The target is a Nudix hydrolase domain-containing protein.

Target sequence: MRDEIRALVEALTPGDELEARHRATALAWLAGTADIFRRVKPRTPSPHLVAYFLLRDETDGAVLLVDHRKAGMWLPSGGHVEPGEHPAQTVRREMVEELGVPAVFAPALGERPAFLTVTGTVGPPAERHTDVSLWYVLTGCRDQKLIPDPAEFRAVRWWTPAEVAEGRPGTVEPHLSRMLAKLSRG

Starting nanobody (VHH), numbered sequentially along the chain: QVQLVESGGALVQPGGSLRLSCAASGFTFSDYAMRWYRQAPGKEREWVATINGDLGSTAYEDSVKGRFTISRDDARNTVYLQMNSLKPEDTAVYYCAKVSYDYYGMSSVDSWGQGTQVTVSS

Predicted starting complex, target first:
Amino acid sequence: MRDEIRALVEALTPGDELEARHRATALAWLAGTADIFRRVKPRTPSPHLVAYFLLRDETDGAVLLVDHRKAGMWLPSGGHVEPGEHPAQTVRREMVEELGVPAVFAPALGERPAFLTVTGTVGPPAERHTDVSLWYVLTGCRDQKLIPDPAEFRAVRWWTPAEVAEGRPGTVEPHLSRMLAKLSRG
Amino acid sequence: QVQLVESGGALVQPGGSLRLSCAASGFTFSDYAMRWYRQAPGKEREWVATINGDLGSTAYEDSVKGRFTISRDDARNTVYLQMNSLKPEDTAVYYCAKVSYDYYGMSSVDSWGQGTQVTVSS
């Protein structure tokens, strides 16, 4: 599995200087580590592999975000990559769990990530760690019926690229505008 | 207190069928996605199937698609795994799991059952 993840990261073309640095960091980590999966909740080992995904409306580029109560901001959907699992399988599992419908990968990318981040998480100090996040794009439609997981989310909402770009710090995931800018160039 | 209790594990021949059950208590069952996992001897615990809470949308690990069916009965607080066309590689301890989310919107298992043994052997 680690060699497959290295290949996915190597195939990414960075969209900006920060993604190039994150890609280099992730490749160095993959070369030096024997364990890419979270084994012990909340954070062990750190770093570990995560998959984010965005449902994207083809007509205007709007993306679906979730209002996560604990984080206090609008986030993409996502989950930890389970031991032995390909990140595309994580996306399929999490799409059903979080939004109640099957995942449909965007045809231009398929089961390949569009974007990579290496970020420190927020929250209580004992839970902080580093995520290596692969970001996927799914085909969506604004009129699509979704069944959000009611236990953890206050709401789901479609955000246009303009709304994301104009959002105040802490309103949306901090790297989201960089991902959307990358998608608009490609 | 969250409790998950699996049952239905047995010894079966290749090509056979088996139905696993997981009785849940201590939470509002219909609000939560539920998962089945399995762990073969000397291997890592792996995800098998998931079912969403409200309409029962499902997803499966590739090697079990078309053979396994996850279902739920919200009135009985029970999740099921119907396993058909069983193969020797399906031999494992099967675990039921309840899902919750962390500060980053990331899902994780917050509760595990004790597991039930499935053995597929000729």

Every effect described here comes from how a predicted interface is rated, so structures and outcomes alike are computed rather than measured.

The first variant makes the edit Y104G in CDR3. The starting design has no reliable pose, so what Y104 touches is unknown. The predicted effect is positive, and this variant becomes the current lead. The nanobody now has a defined placement, with G104 just grazing target Y52, L75 and T121. Since glycine adds so little contact, the benefit probably comes from removing a bulky ring or letting the loop bend.

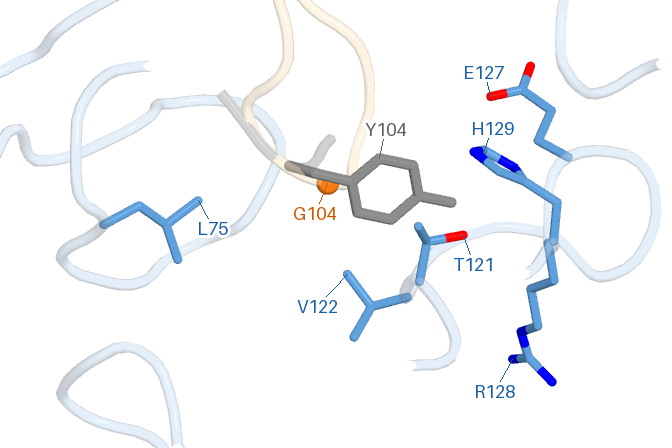
Y104G with target L75, T121, V122, E127, R128 and H129, showing the old side chain in gray, the new residue in orange and the target in blue. In every panel, a dashed line is a polar contact in that particular model; the text goes by what most predictions agree on, which may be fewer bonds.

Next come Y101W and D102P together. Binder Y101 rests against target H68, E98, E152 and F153 and hydrogen bonds through its backbone to K70, while binder D102 only brushes target K70, H80 and H129. Computed binding goes down sharply, and no dependable pose remains. Tryptophan may be too large, or proline may distort CDR3, but the pair cannot separate these explanations.

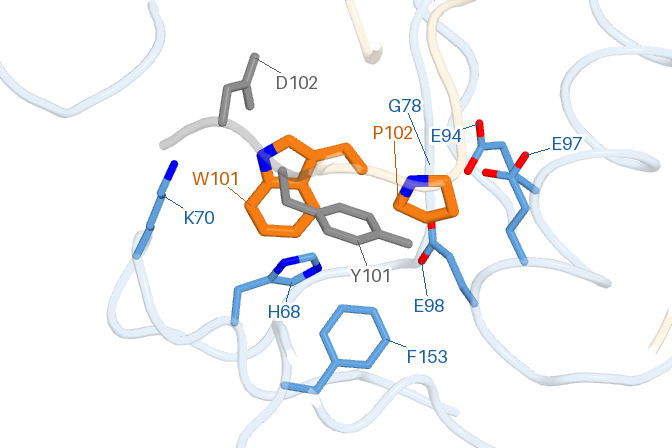
Y101W and D102P laid onto the earlier pose, near target H68, K70, E98 and F153.

T50R changes a CDR2 threonine that lies against target R93 and E97 and hydrogen bonds to the latter. This variant is expected to be a much weaker binder. It cannot be placed with confidence. Arginine could in principle pair with target E97, but it is probably too long here and would bring positive charge close to target R93.

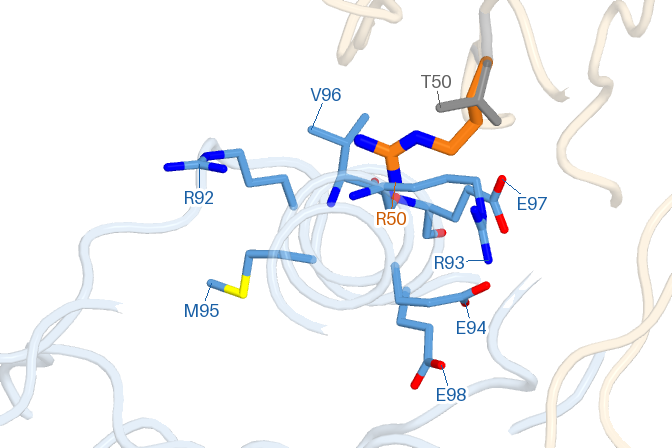
T50R laid onto the earlier pose, beside target residues R92 through E98.

G104R puts a side chain back where glycine skims target Y52, L75 and T121. It underperforms in silico. The arginine meets target T121 and forms a salt bridge with D131, and binder Y103 gains a backbone bond to target A71. However, hydrogen bonds from binder Y37 to target E82 and from binder S107 to target G78 disappear, as does the contact of binder D54 with target I147. As with tyrosine, making room for a large residue seems to cost more than it returns.

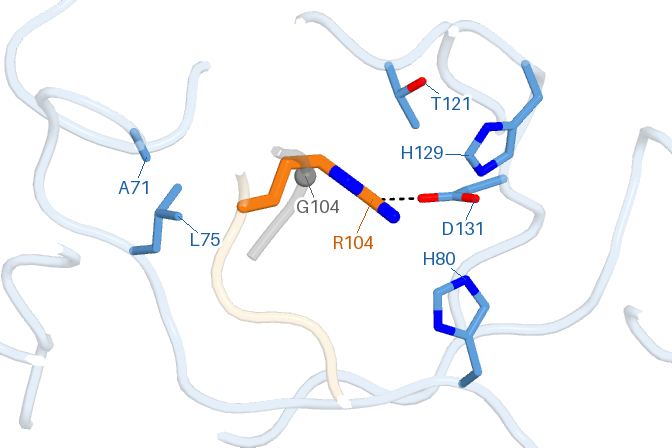
G104R with target A71, L75, H80, T121, H129 and D131.

In CDR2, S57I replaces a serine that touches target G100 and hydrogen bonds to its backbone. The predicted effect is strongly negative, leaving no trustworthy pose. Isoleucine has no hydroxyl, so a plausible reading is that CDR2, with its present neighboring residues, depends on that polar anchor.

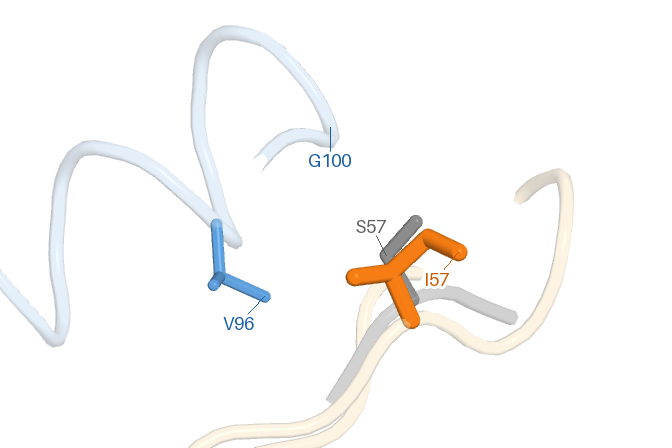
S57I with target V96 and G100.

Y101E and Y103H alter both remaining CDR3 tyrosines. The first sits among target H68, E98, E152 and F153, and the second lies along target K70, V122, G123, P124 and E127. The variant underperforms badly in silico, and its placement becomes uncertain. Glutamate would face an acidic patch and histidine offers less surface than tyrosine, so either edit could be responsible.

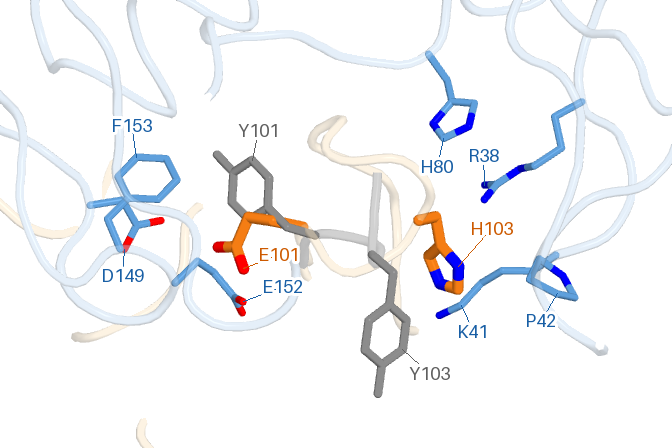
Y101E and Y103H laid onto the earlier pose, with target R38, K41, H80, D149, E152 and F153.

Another variant combines N52R and M106S. Binder N52 hydrogen bonds to the backbone of target V96 and E97, while binder M106 nestles among target V50, Y52, G78, G79 and H80. Computed binding goes down. R52 reaches the backbone of target I147 and P148, but S106 keeps only target G79 and H80, and binder Y37 loses its hydrogen bond to target E82. The missing methionine packing is a likely cause, although M106S is not tested alone.

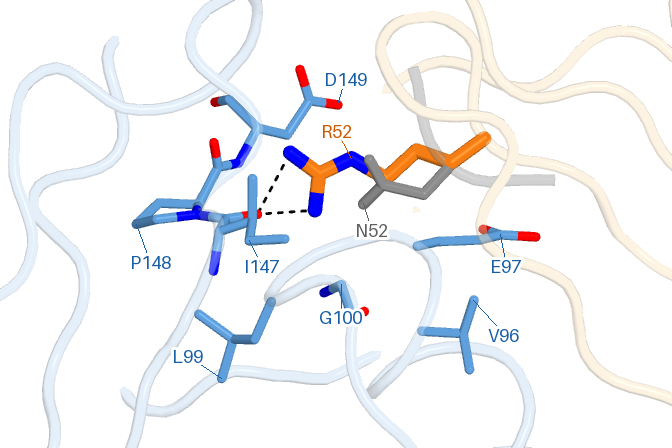
N52R with target V96, E97, G100, I147, P148 and D149.

Y103D and G105Y move an aromatic ring along CDR3. Y103 covers target K70, V122 to P124 and E127, whereas G105 is only in light contact with target H68, L75 and G78. The result is expected to be a weaker binder. D103 forms a salt bridge with target R38, and Y105 settles against target H68, L75 and T121. Meanwhile binder S107 loses its backbone pairing with target G78 and H80, and binder Y101 its bond to target K70, suggesting that the new contacts pull the loop out of register.

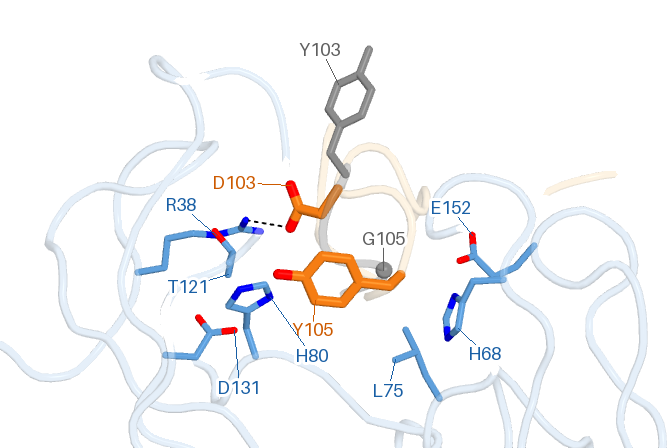
Y103D and G105Y with the old binder laid onto the new pose, near target R38, H68, L75 and T121.

D54T edits a CDR2 aspartate that leans on target I147. Computed binding goes up, and the edit joins the current lead. T54 lies against target P150 instead, while binder Y32 and N52 give up packing with target A151 and V96, respectively. A small neutral residue probably suits this stretch, which offers nonpolar side chains and the negative charge of target D149.

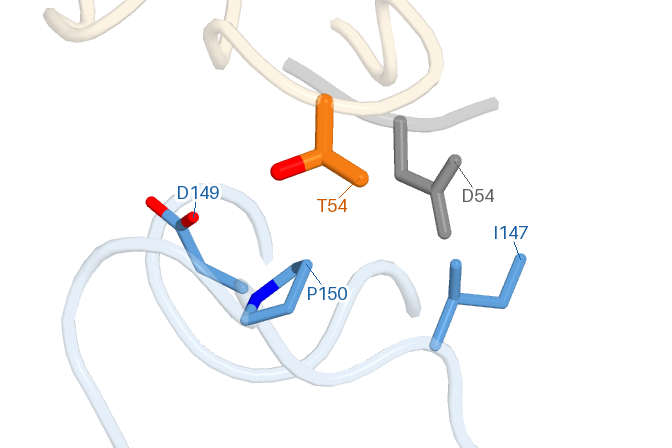
D54T with target I147, D149 and P150.

D102H swaps the CDR3 aspartate that makes glancing contact with target K70, H80 and H129. Here the predicted effect is negative, and large. Histidine just reaches target K41 and K70, and binder Y103 slips off target V122. These small contact changes do not explain the size of the drop. The aspartate may help through longer-range attraction to the lysines, or by shaping the loop.

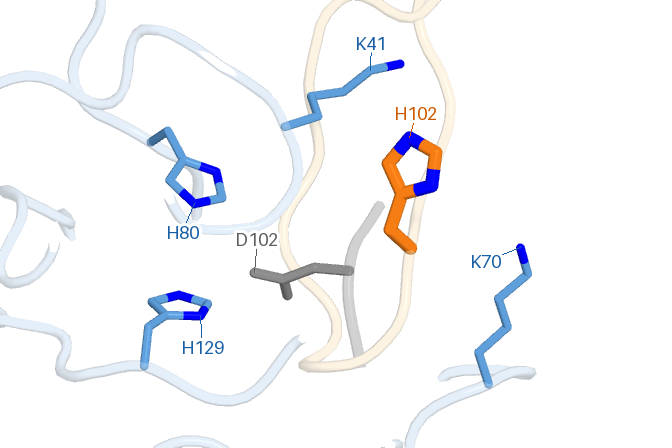
D102H with target K41, K70, H80 and H129.

S108T adds a methyl group to a CDR3 serine that hydrogen bonds to target R38 and touches H80. It outperforms the current lead in silico and is carried forward. Threonine keeps the bond to R38. Elsewhere, binder D110 gains a backbone hydrogen bond to target K41 and binder Y32 returns to target A151, though binder T54 leaves target P150. The branched side chain may steady the loop while preserving the hydroxyl.

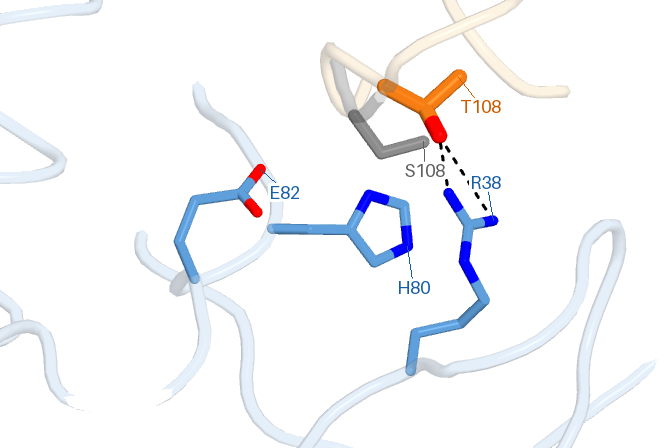
S108T with target R38, H80 and E82.

Y103D now appears alone, removing the ring that spans target K70, V122, G123, P124 and E127. Computed binding goes down. The aspartate loses that packing and sits close to the like charge of target E127, and binder T54 drops a hydrogen bond to the backbone of target P148. This surface seems to prefer a broad, uncharged side chain, which fits all the variants at position 103.

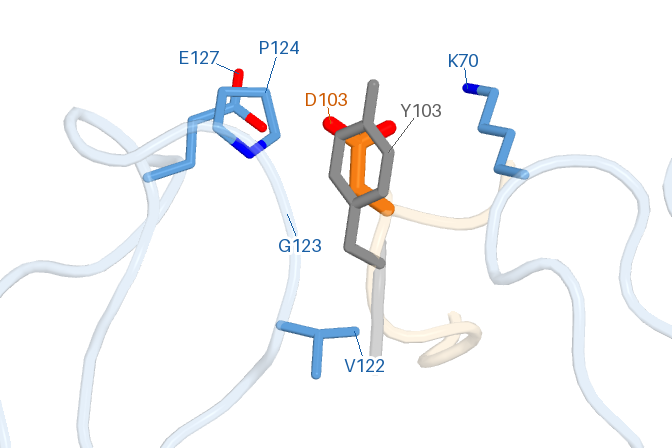
Y103D with target K70, V122, G123, P124 and E127.

N52R and S57I are then combined in CDR2. In the current lead, N52 hydrogen bonds to the target backbone at V96 and E97, and S57 does so at G100. This variant is expected to be a stronger binder, and both edits are kept. R52 bonds to the backbone of target E97, I147 and P148 and lies against D149, while I57 contacts target V96. Binder Y101 also gains a hydrogen bond to target E98, and several packing contacts shift elsewhere.

S57I was strongly unfavorable by itself, so context matters. The long arginine may supply an anchor that makes the serine dispensable. The current lead has also acquired D54T and S108T since then, however, so the reversal cannot be assigned to R52 alone.

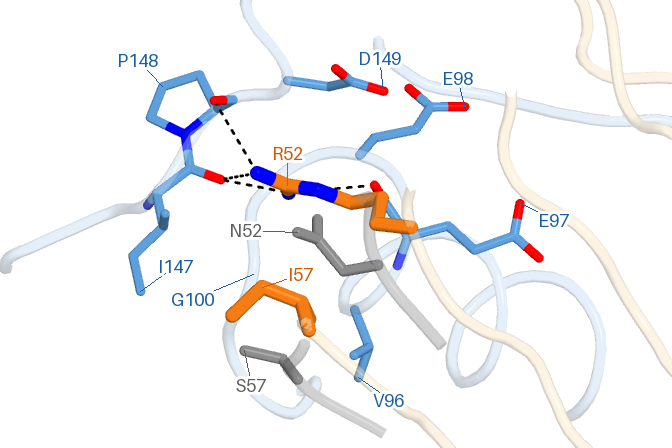
N52R and S57I with target V96, E97, G100, I147, P148 and D149.

R52P replaces the arginine that links target E97 to the I147 to D149 loop. The predicted effect is negative. Proline touches target V96 and E97 but makes none of the hydrogen bonds. Some packing is gained nearby, while binder E44 leaves target G84 and binder V109 loses its backbone bond to target R38. Position 52 probably benefits from a hydrogen bond donor, which both asparagine and arginine provide.

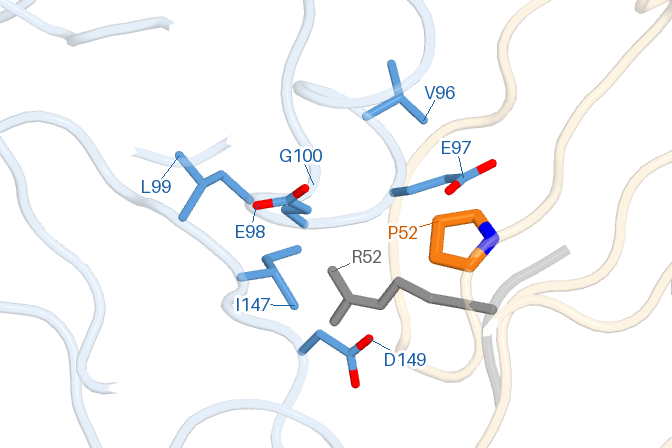
R52P with target V96, E97, G100, I147 and D149.

L55M and V109K come as a pair. L55 in CDR2 hardly reaches target I147, and V109 in CDR3 hydrogen bonds through its backbone to target R38. Computed binding goes down steeply. M55 now rests on I147, and K109 keeps the backbone bond and forms a salt bridge with target E82, but its charge sits near R38. Binder D110 loses its backbone bond to target K41, and binder I57 leaves target V96. Repulsion may outweigh the salt bridge, though neither edit is isolated.

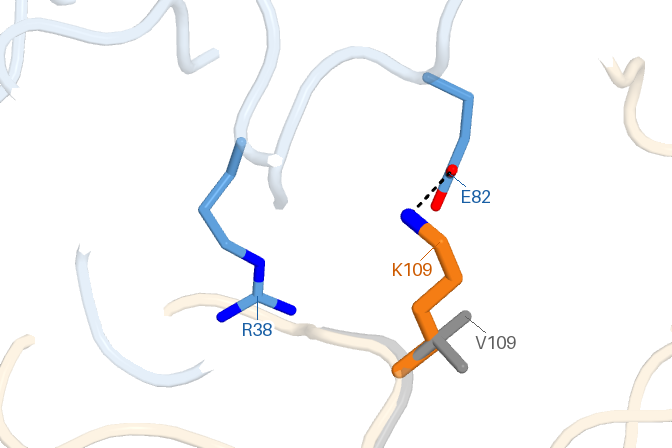
V109K with target R38 and E82.

S107D changes the CDR3 serine whose backbone pairs with target G78 and H80 and whose hydroxyl bonds to target E94. In silico, it underperforms by a wide margin. The aspartate lands among target E94, E97, E98 and E152, and the pairing with G78 is gone. Binder Y101 also loses its contact with target H68 and its hydrogen bond to E98. Charge repulsion in this acidic cluster is the likely reason.

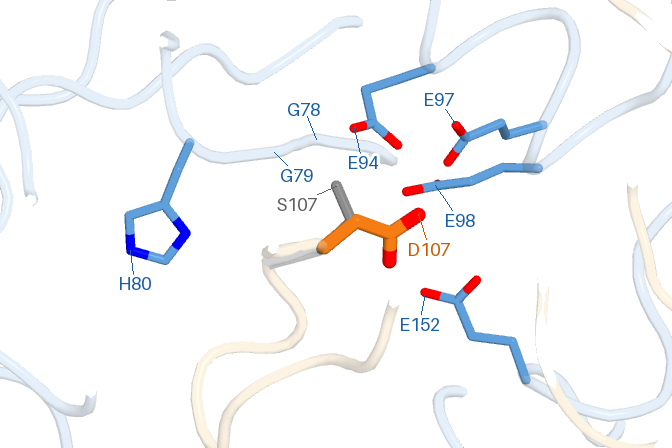
S107D with target G78, H80, E94, E97, E98 and E152.

S100G removes the side chain of a CDR3 serine that has no consistent contact with the target. Computed binding is essentially unchanged, and the current lead stays as it is. The glycine finds no lasting partner either, which probably explains the indifference. Binder I57 comes away from target V96, hinting that this contact matters little by itself.

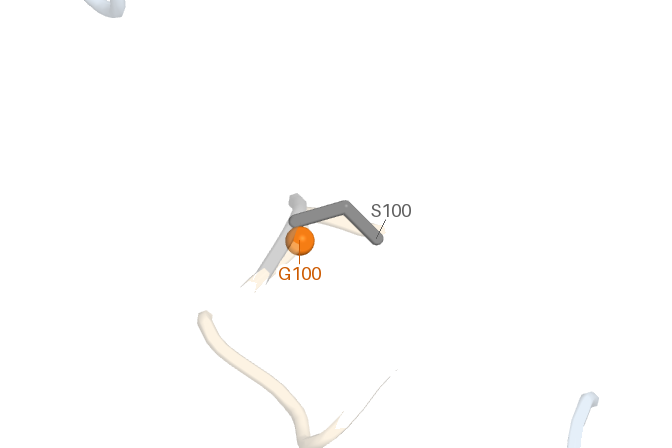
S100G in the binder, with no target residue close enough to draw.

The best design overall carries N52R, D54T, S57I, Y104G and S108T. It has a confidently predicted interface and is expected to be a much stronger binder than the start.

Final sequence: QVQLVESGGALVQPGGSLRLSCAASGFTFSDYAMRWYRQAPGKEREWVATIRGTLGITAYEDSVKGRFTISRDDARNTVYLQMNSLKPEDTAVYYCAKVSYDYGGMSTVDSWGQGTQVTVSS

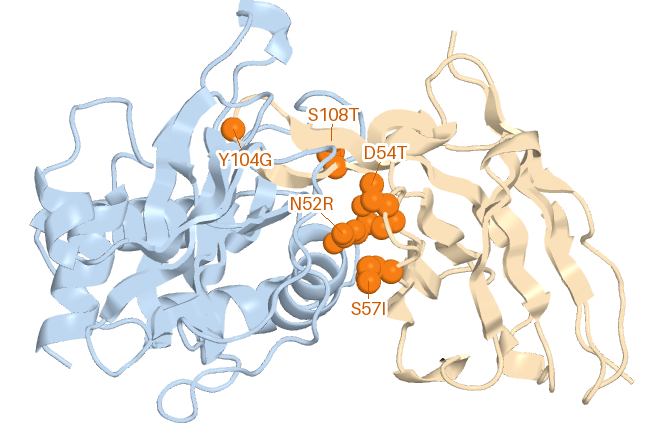
The whole final complex, with the target in pale blue, the binder in pale orange and the side chains that differ from the start as orange spheres.

Against this target, the predictions favor an interface built around CDR3. That means tyrosine at binder 101 against target H68, E98 and E152, tyrosine at 103 along target V122 to P124, and methionine at 106 against target V50 and Y52. They also favor keeping aspartate at binder 102, glycine at 104 and probably 105, and a small neutral hydroxyl at 107, where the backbone pairs with target G78 and H80. Threonine at binder 108 and the backbone of 109 and 110 engage target R38 and K41.

In CDR2, the favored set is threonine at 50 and 54, with a long donor such as arginine at 52 reaching the target's backbone. Isoleucine at 57 is supported only in that setting. Outside these loops, binder R35 forms modelled salt bridges with target E82, E94 and E97, and binder E44 with target R39, although no variant tests them.

The predictions disfavor bulk at binder 50 and 104, proline at 52, negative charge at 103 and 107, and possibly negative charge at 101 or positive charge at 109. They give little reason to chase a new salt bridge when it comes at the expense of the backbone hydrogen bonds that hold CDR3 on the target.